# A nanobody on the Lys52 helix of a Negativicutes formyltransferase

Lys52 is the only positively charged residue in this patch of the target, and it lies on a helix beside Asn55 and Ala56. The chain then turns into a loop carrying Gly58, Tyr59 and the acidic Glu60. Across the site, a second helix ends near Ile16 and Glu17, followed by a loop with Gly18 and Ile20, while Leu28 adds a greasy spot from another helical stretch. A binder here meets both charges, some exposed backbone and a little hydrophobic surface.

The target is a phosphoribosylglycinamide formyltransferase from Negativicutes, possibly only one domain of it. All structures and binding outcomes described here are computed, not measured.

Target sequence: MTGEELALEIRKLLLIEGNISETQAAKLIGMSQQNFSQKLKSGTLRYSEVNKLLNALGYEITWNKTKSPNND

The binder is a nanobody, numbered sequentially along its chain.

Starting design: QVQLVESGGGSVQAGGSLRLSCAASGNTSNVHQMGWFRQGPGKEREGVASINTGLGRTYYTDSVKGRFTISQDNAKNTIYLQMNSLKPEDTAMYFCAGALVAFRDVNDQERYQYWGRGTQVTVSS

Predicted complex (target, then binder):
Amino acid sequence: MTGEELALEIRKLLLIEGNISETQAAKLIGMSQQNFSQKLKSGTLRYSEVNKLLNALGYEITWNKTKSPNND
Amino acid sequence: QVQLVESGGGSVQAGGSLRLSCAASGNTSNVHQMGWFRQGPGKEREGVASINTGLGRTYYTDSVKGRFTISQDNAKNTIYLQMNSLKPEDTAMYFCAGALVAFRDVNDQERYQYWGRGTQVTVSS
Repeated sequence: MTGEELALEIRKLLLIEGNISETQAAKLIGMSQQNFSQKLKSGTLRYSEVNKLLNALGYEITWNKTKSPNND
Repeated sequence: QVQLVESGGGSVQAGGSLRLSCAASGNTSNVHQMGWFRQGPGKEREGVASINTGLGRTYYTDSVKGRFTISQDNAKNTIYLQMNSLKPEDTAMYFCAGALVAFRDVNDQERYQYWGRGTQVTVSS
């Protein structure tokens, strides 16, 4: 997932969870709106920033190990 | 780690009011949901009210709607439960709880990771 793709997914989640503005989203993670918008646009949000936003919206980030190739 | 301390419990006559407080300390910035639960004598613990600490959305069980109000003071990492028009049925140990992921329900106690020790509320007829 690229930073640009992540930004799109975040914007989708903000819409789905009640049309949450970027100003409100920035407030959820203790960031200025200008900084949040710039990081979102440039794809430079840190994992900790994304995780905090998602947890505040009711989402968890998880790791899924891929299966070994199945030759059966 | 998060610690939750309730206060404001006591005895009151039916029709009276009490205000409960729950002060949170420790790594509170990741607590995205807080709520009040209660357990009456011989009963299962049940949800009363909850709040999304970031968005400010509130949820109530039906039996307290219009009588109880949950609120927060984020500067003090504290939530409150204003309890008005108290009934003998509201007699219970009241617990504060905190969760690391927000949700839209009042009664899902398995989602709460942190719990206070409780404060007793007794409503006499």

In the starting model, the binder's His32, in CDR1, packs against Lys52, Asn55 and Ala56. From CDR2, Leu55 covers Ile20 and Leu28, and Arg57 hydrogen-bonds to the backbone of Glu17. From CDR3, Val101 sits against Asn55, Gly58 and Glu60, while Ala102 pairs backbone to backbone with Asn55. Each design below is compared with the running best, which changes only when a design is predicted to improve on it.

## Leu55Ile + Ala102Ile

Following Leu55Ile + Ala102Ile, this binder is predicted to bind the target more weakly. The running best remains the starting design. There, Leu55 fills the space by Ile20 and Leu28, and Ala102 pairs with the Asn55 backbone. Neither isoleucine is placed reliably in the new model, so its contacts cannot be read. Isoleucine is bulkier than alanine, which may make it hard to fit at 102, but the two replacements are not separated.

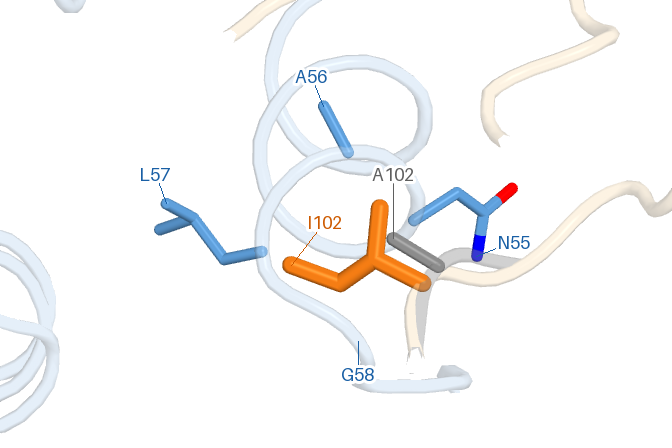
Ala102Ile laid onto the earlier design's pose, with the old side chain gray, the new one orange, and target residues Asn55, Ala56, Leu57 and Gly58 blue. Throughout, dashed lines are the polar contacts of just the one model drawn; the description keeps to bonds found in a majority of the models.

## Ser29Asp + His32Phe

Computed for Ser29Asp + His32Phe: tighter binding to the target. This design becomes the running best. Both positions are in CDR1. Residue 29 only grazes Lys52, before and after, and Phe32 keeps the packing of His32 on Lys52, Asn55 and Ala56. Elsewhere, Arg57 adds a salt bridge with Glu17 to its backbone hydrogen bond. A negative aspartate near the positive Lys52 is a plausible part of the gain, though the pair must share the credit.

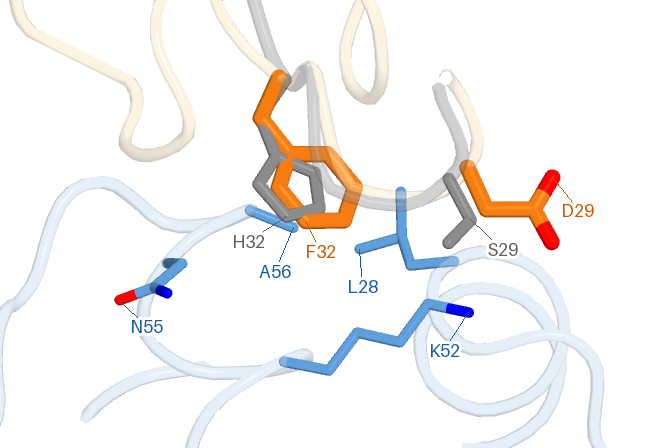
Close-up of His32Phe and Ser29Asp with target residues Leu28, Lys52, Asn55 and Ala56.

## Asp29Trp + Ala102Asn

It is through Asp29Trp + Ala102Asn that the binder is modified, and its predicted affinity for the target falls sharply. The running best keeps Asp29 and Ala102. In it, Asp29 lies at the edge of Lys52 and Ala102 holds its backbone pairing with Asn55. Neither new side chain has a dependable position in the model. Tryptophan removes the negative charge near Lys52, which probably does not help, but the share owed to each replacement is unknown.

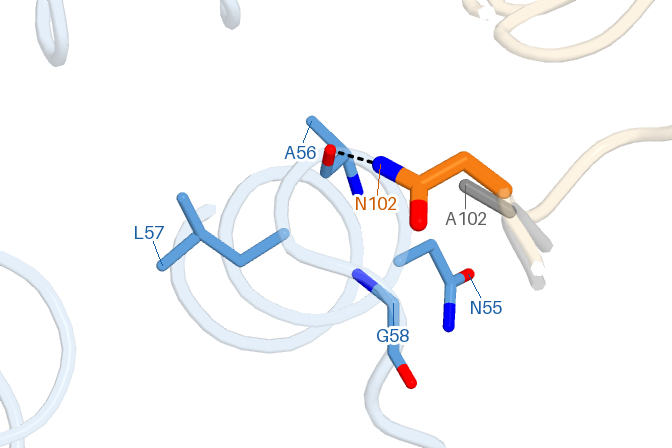
Close-up of Ala102Asn with target residues Asn55, Ala56, Leu57 and Gly58.

## Val101Pro + Arg111Lys

Swapping in Val101Pro + Arg111Lys is predicted to leave the binder an equally good binder of the target. With no gain, the running best stands. Val101 packs on Asn55, Gly58 and Glu60; Pro101 keeps Asn55 and Glu60 but gives up Gly58. Arg111, also in CDR3, grazes Glu60, and Lys111 makes no lasting contact. Proline is still small and apolar, which may be why the exchange is tolerated.

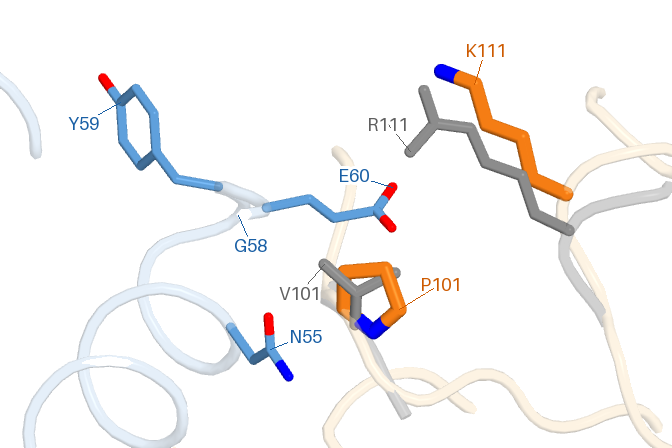
Close-up of Val101Pro and Arg111Lys with target residues Asn55, Gly58, Tyr59 and Glu60.

## Asn52Ser + Arg111Leu

Following Asn52Ser + Arg111Leu, this binder is expected to bind the target more weakly. The running best is unchanged. Its Asn52, in CDR2, hydrogen-bonds to the backbone of Ala56, and its Arg111 brushes Glu60. Ser52 and Leu111 both lack a steady target contact. Leucine also removes a positive charge near the acidic Glu60, a possible cause of the loss, but this design cannot say which replacement matters more.

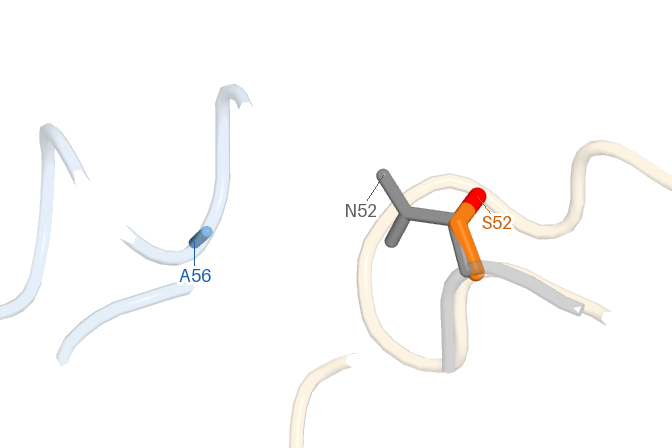
Close-up of Asn52Ser with target residue Ala56.

## Leu100Lys

Computed for Leu100Lys: essentially unaltered binding to the target. The running best keeps Leu100. This CDR3 residue sits at the margin of the interface, where leucine and lysine alike make only slight contact with Asn55. Exchanging a greasy side chain for a charged one probably matters little because so little of it meets the target.

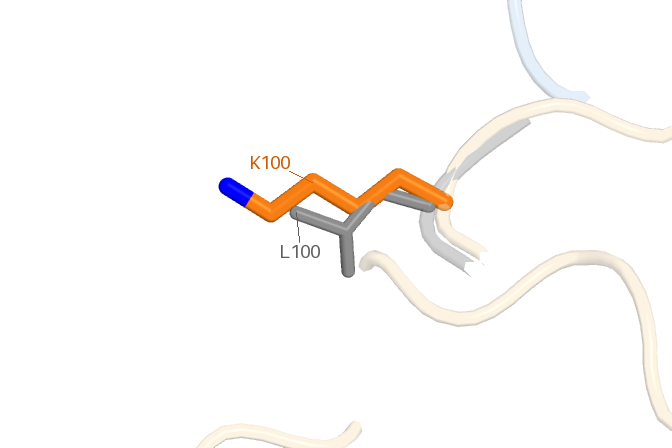
Close-up of Leu100Lys, with no target residue near enough to be drawn.

## Gly54Ser + Arg57Ile

It is through Gly54Ser + Arg57Ile that the binder is modified, and its modelled affinity for the target falls. The running best retains both CDR2 residues. Gly54 merely skims Leu28, but Arg57 has a hydrogen bond to the backbone of Glu17 and a salt bridge with the same residue. The new side chains are not confidently placed. Isoleucine can form neither of those polar contacts through its side chain, a likely contributor, although Gly54Ser may also play a part.

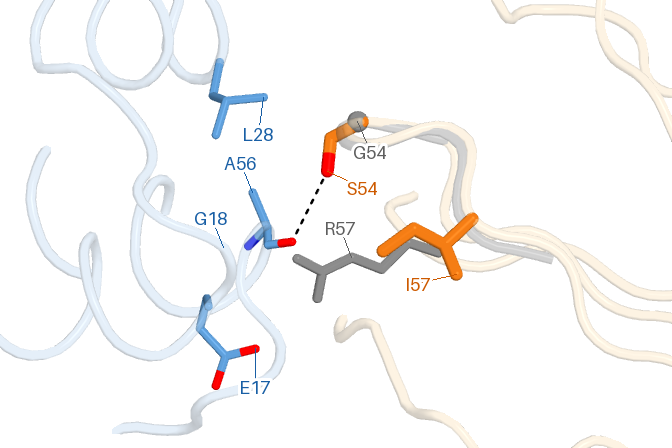
Close-up of Arg57Ile and Gly54Ser with target residues Glu17, Gly18, Leu28 and Ala56.

## Leu55Gln + Arg111Thr

Swapping in Leu55Gln + Arg111Thr is predicted to leave the binder a much weaker binder of the target. The running best is not displaced. Its Leu55 rests on Ile20 and Leu28, two hydrophobic residues, and its Arg111 lies just within reach of Glu60. The model gives neither Gln55 nor Thr111 a trustworthy position. A polar glutamine is a poor match for that greasy surface, which may explain part of the drop; the loss of arginine's charge could explain some too.

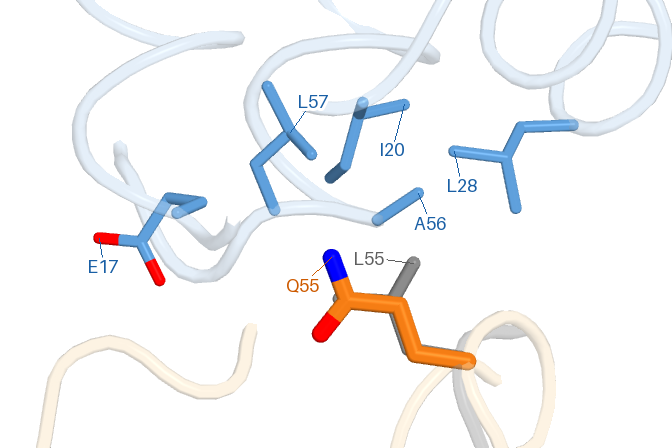
Leu55Gln laid onto the earlier design's pose, with target residues Glu17, Ile20, Leu28, Ala56 and Leu57.

## Phe32Leu + Val101Ile

Following Phe32Leu + Val101Ile, this binder is predicted to bind the target more weakly. The running best keeps Phe32 and Val101. Leu32 still packs on Asn55 and Ala56 but no longer on Lys52, whereas Ile101 retains all of valine's partners: Asn55, Gly58 and Glu60. The backbone of Asp29 also gains a hydrogen bond to Lys52, without rescuing the prediction. Losing the aromatic ring at 32 is the likelier reason, though the pair was never split.

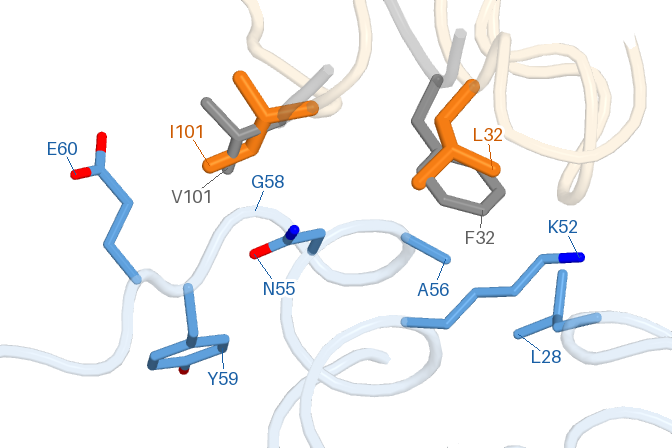
Close-up of Val101Ile and Phe32Leu with target residues Leu28, Lys52, Asn55, Ala56, Gly58, Tyr59 and Glu60.

## Phe32Met + Arg111Lys

Computed for Phe32Met + Arg111Lys: weaker binding to the target. The running best carries on as before. Met32 touches the same Lys52, Asn55 and Ala56 that Phe32 does, so the list of partners does not account for the decline. Lys111 loses arginine's light contact with Glu60. Methionine is greasy but not aromatic, and a flexible chain may be a poorer substitute for a rigid ring here.

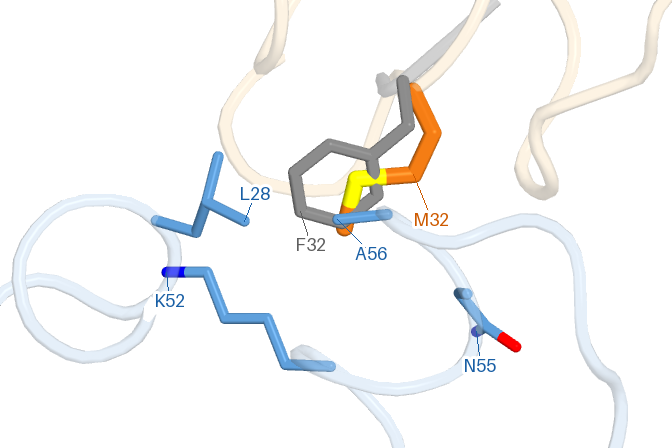
Close-up of Phe32Met with target residues Leu28, Lys52, Asn55 and Ala56.

## Asn52Ser + Phe103Ser

It is through Asn52Ser + Phe103Ser that the binder is modified, and its predicted affinity for the target rises. The running best now carries Ser52 and Ser103 alongside Asp29 and Phe32. The contacts do not explain this: Asn52 gives up its hydrogen bond to the backbone of Ala56, Ser52 puts nothing steady in its place, and residue 103, in CDR3, has no steady target contact either way. The gain belongs to the pair, and its source remains open.

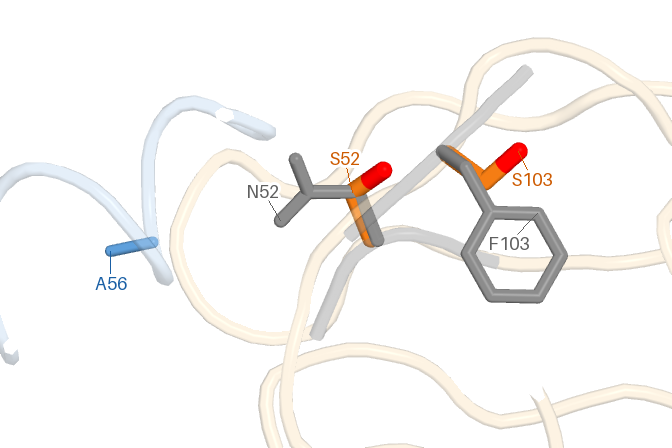
Close-up of Asn52Ser and Phe103Ser with target residue Ala56.

## Asn30Tyr + Arg104Tyr

Swapping in Asn30Tyr + Arg104Tyr is expected to leave the binder a weaker binder of the target. The running best keeps Asn30 and Arg104. In CDR1, Tyr30 packs on Lys52 where Asn30 only grazes it. In CDR3, Arg104 has a salt bridge with Glu17; Tyr104 replaces it with hydrogen bonds to Glu17 and to the backbone of Leu57. More contacts do not mean a better prediction here, perhaps because tyrosine lacks the positive charge that suits Glu17.

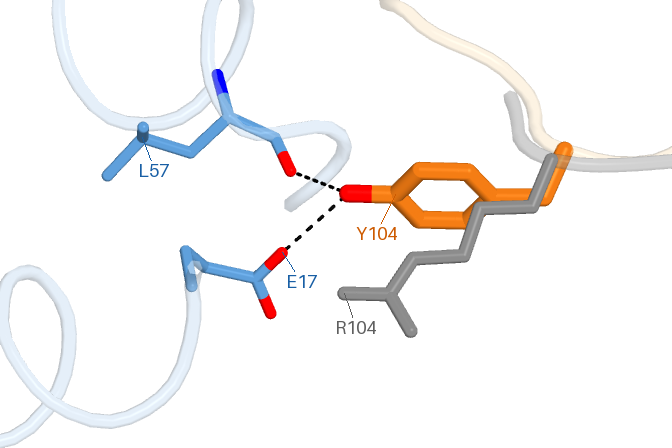
Close-up of Arg104Tyr with target residues Glu17 and Leu57.

## Arg57Lys + Arg104Leu

Following Arg57Lys + Arg104Leu, this binder is predicted to bind the target far more weakly. Both arginines stay in the running best, where each forms a salt bridge with Glu17 and Arg57 also hydrogen-bonds to that residue's backbone. Lys57 keeps the hydrogen bond but not the salt bridge, and Leu104 has no steady target contact. Glu17 is thus left without either salt bridge, a probable reason for the large drop, though the two replacements cannot be weighed separately.

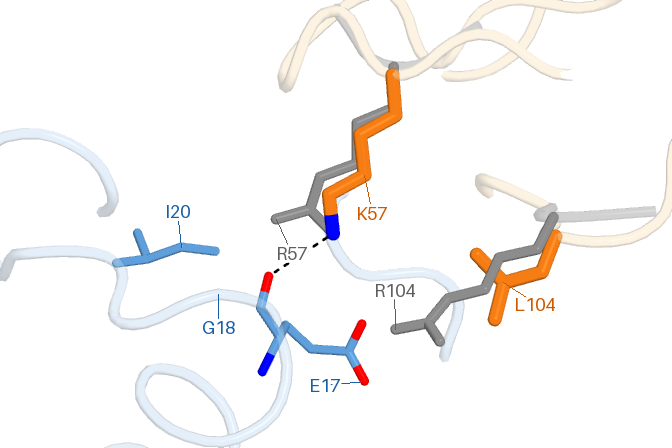
Close-up of Arg57Lys and Arg104Leu with target residues Glu17, Gly18 and Ile20.

## Leu100Tyr

Computed for Leu100Tyr: binding to the target about as strong as before. The running best still has Leu100. Tyrosine, like leucine, does no more than graze Asn55. As with lysine at this position, the change in side chain seems to count for little, presumably because the residue is so marginal to the interface.

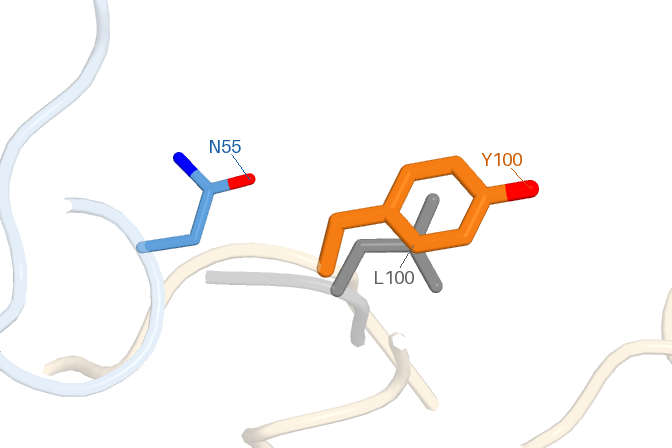
Close-up of Leu100Tyr with target residue Asn55.

## Ser52His

It is through Ser52His that the binder is modified, and its predicted affinity for the target rises. The running best now has His52. Ser52 has no steady target contact, whereas His52 hydrogen-bonds to the backbone of Ala56, the same kind of contact Asn52 once made. Leu55 loses its packing on Ile20 but keeps Leu28. As the only replacement, Ser52His earns the credit; a larger polar side chain able to reach the backbone is the likely reason.

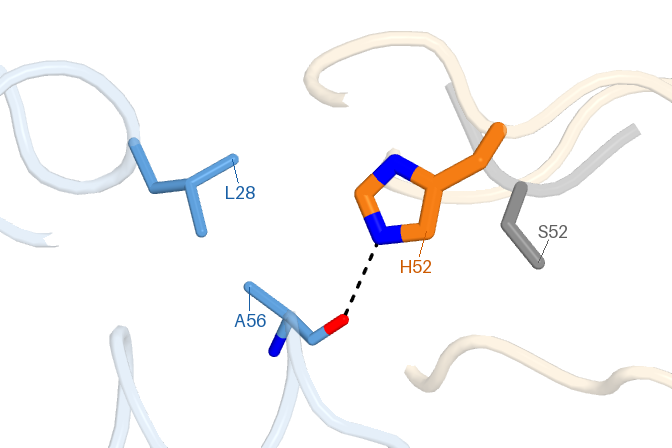
Close-up of Ser52His with target residues Leu28 and Ala56.

## Gly54Ala + Arg57Tyr

Swapping in Gly54Ala + Arg57Tyr is predicted to leave the binder a weaker binder of the target. The running best holds on to Gly54 and Arg57. Ala54 skims Leu28 much as glycine does, but Tyr57 loses arginine's hydrogen bond to the backbone of Glu17 and finds no steady contact. Val101 also stops packing on Glu60. Removing a positive charge beside Glu17 is a likely factor, with some doubt left by the change at 54.

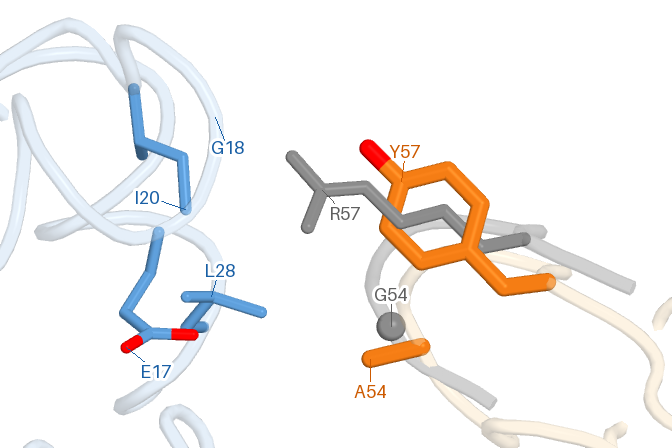
Close-up of Arg57Tyr and Gly54Ala with target residues Glu17, Gly18, Ile20 and Leu28.

## Gly54Pro + Val101Trp

Following Gly54Pro + Val101Trp, this binder is predicted to bind the target much more weakly. The running best is again unchanged. Pro54 packs on Leu28, which Gly54 only grazes, while Trp101 keeps Asn55 and Glu60 but loses Gly58. Ala102 also gains packing on Leu57, and Arg111 a hydrogen bond to the backbone of Gly58. These gains do not prevent the fall; tryptophan's bulk may be too much for the space valine occupies.

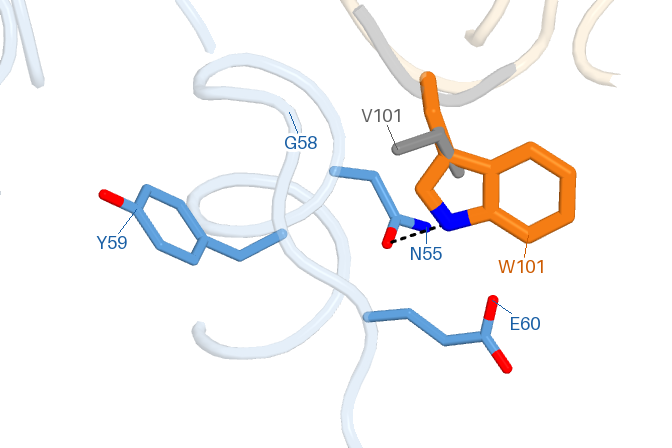
Close-up of Val101Trp with target residues Asn55, Gly58, Tyr59 and Glu60.

## The best design

The overall best is the design completed by Ser52His. Relative to the start it carries Ser29Asp, His32Phe, Asn52His and Phe103Ser, and it is predicted to bind far more strongly. Its modelled interface merits moderate confidence. In that model, Asp29 forms a salt bridge with Lys52, and Arg104 forms one with Glu17.

Best design: QVQLVESGGGSVQAGGSLRLSCAASGNTDNVFQMGWFRQGPGKEREGVASIHTGLGRTYYTDSVKGRFTISQDNAKNTIYLQMNSLKPEDTAMYFCAGALVASRDVNDQERYQYWGRGTQVTVSS

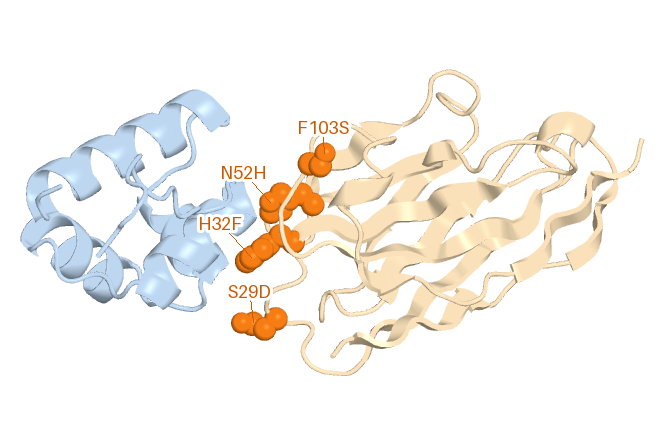
The whole final complex, with the target pale blue, the binder pale orange, and side chains that differ from the start shown as orange spheres.

## What this target wants from a binder

Over the Lys52 helix, the predictions favor phenylalanine at 32, where leucine and methionine both fared worse in pairs. They also favor a negative aspartate at 29, near Lys52, though it arrived together with Phe32. At 52, histidine reaching the backbone of Ala56 is the clearest gain, because it was tested alone against serine.

Around Glu17, the predictions favor arginine at both 57 and 104. Every design that replaced either one was weaker, and the steepest loss came when both changed. Leu55 suits the greasy surface at Leu28, and isoleucine or glutamine there belonged to weaker designs.

Along the Asn55 to Glu60 stretch, a small residue such as Ala102 is favored beside the Asn55 backbone. Position 101 suits a compact apolar side chain: valine serves well, proline appears tolerated, and tryptophan is best avoided. A positive charge at 111 looks worth keeping near Glu60, though it was never tested alone. Gly54 is also best left in place, since serine, alanine and proline all appeared in weaker pairs, each time with a second change that could be to blame.

Position 100 is free to vary, at least among leucine, lysine and tyrosine. Ser103 came with a gain the contacts do not explain, so it is a choice to keep rather than a rule to generalize. Above all, the predictions warn against judging a replacement by added contacts alone: Tyr30, Tyr104 and Pro54 all made new ones in designs that came out weaker.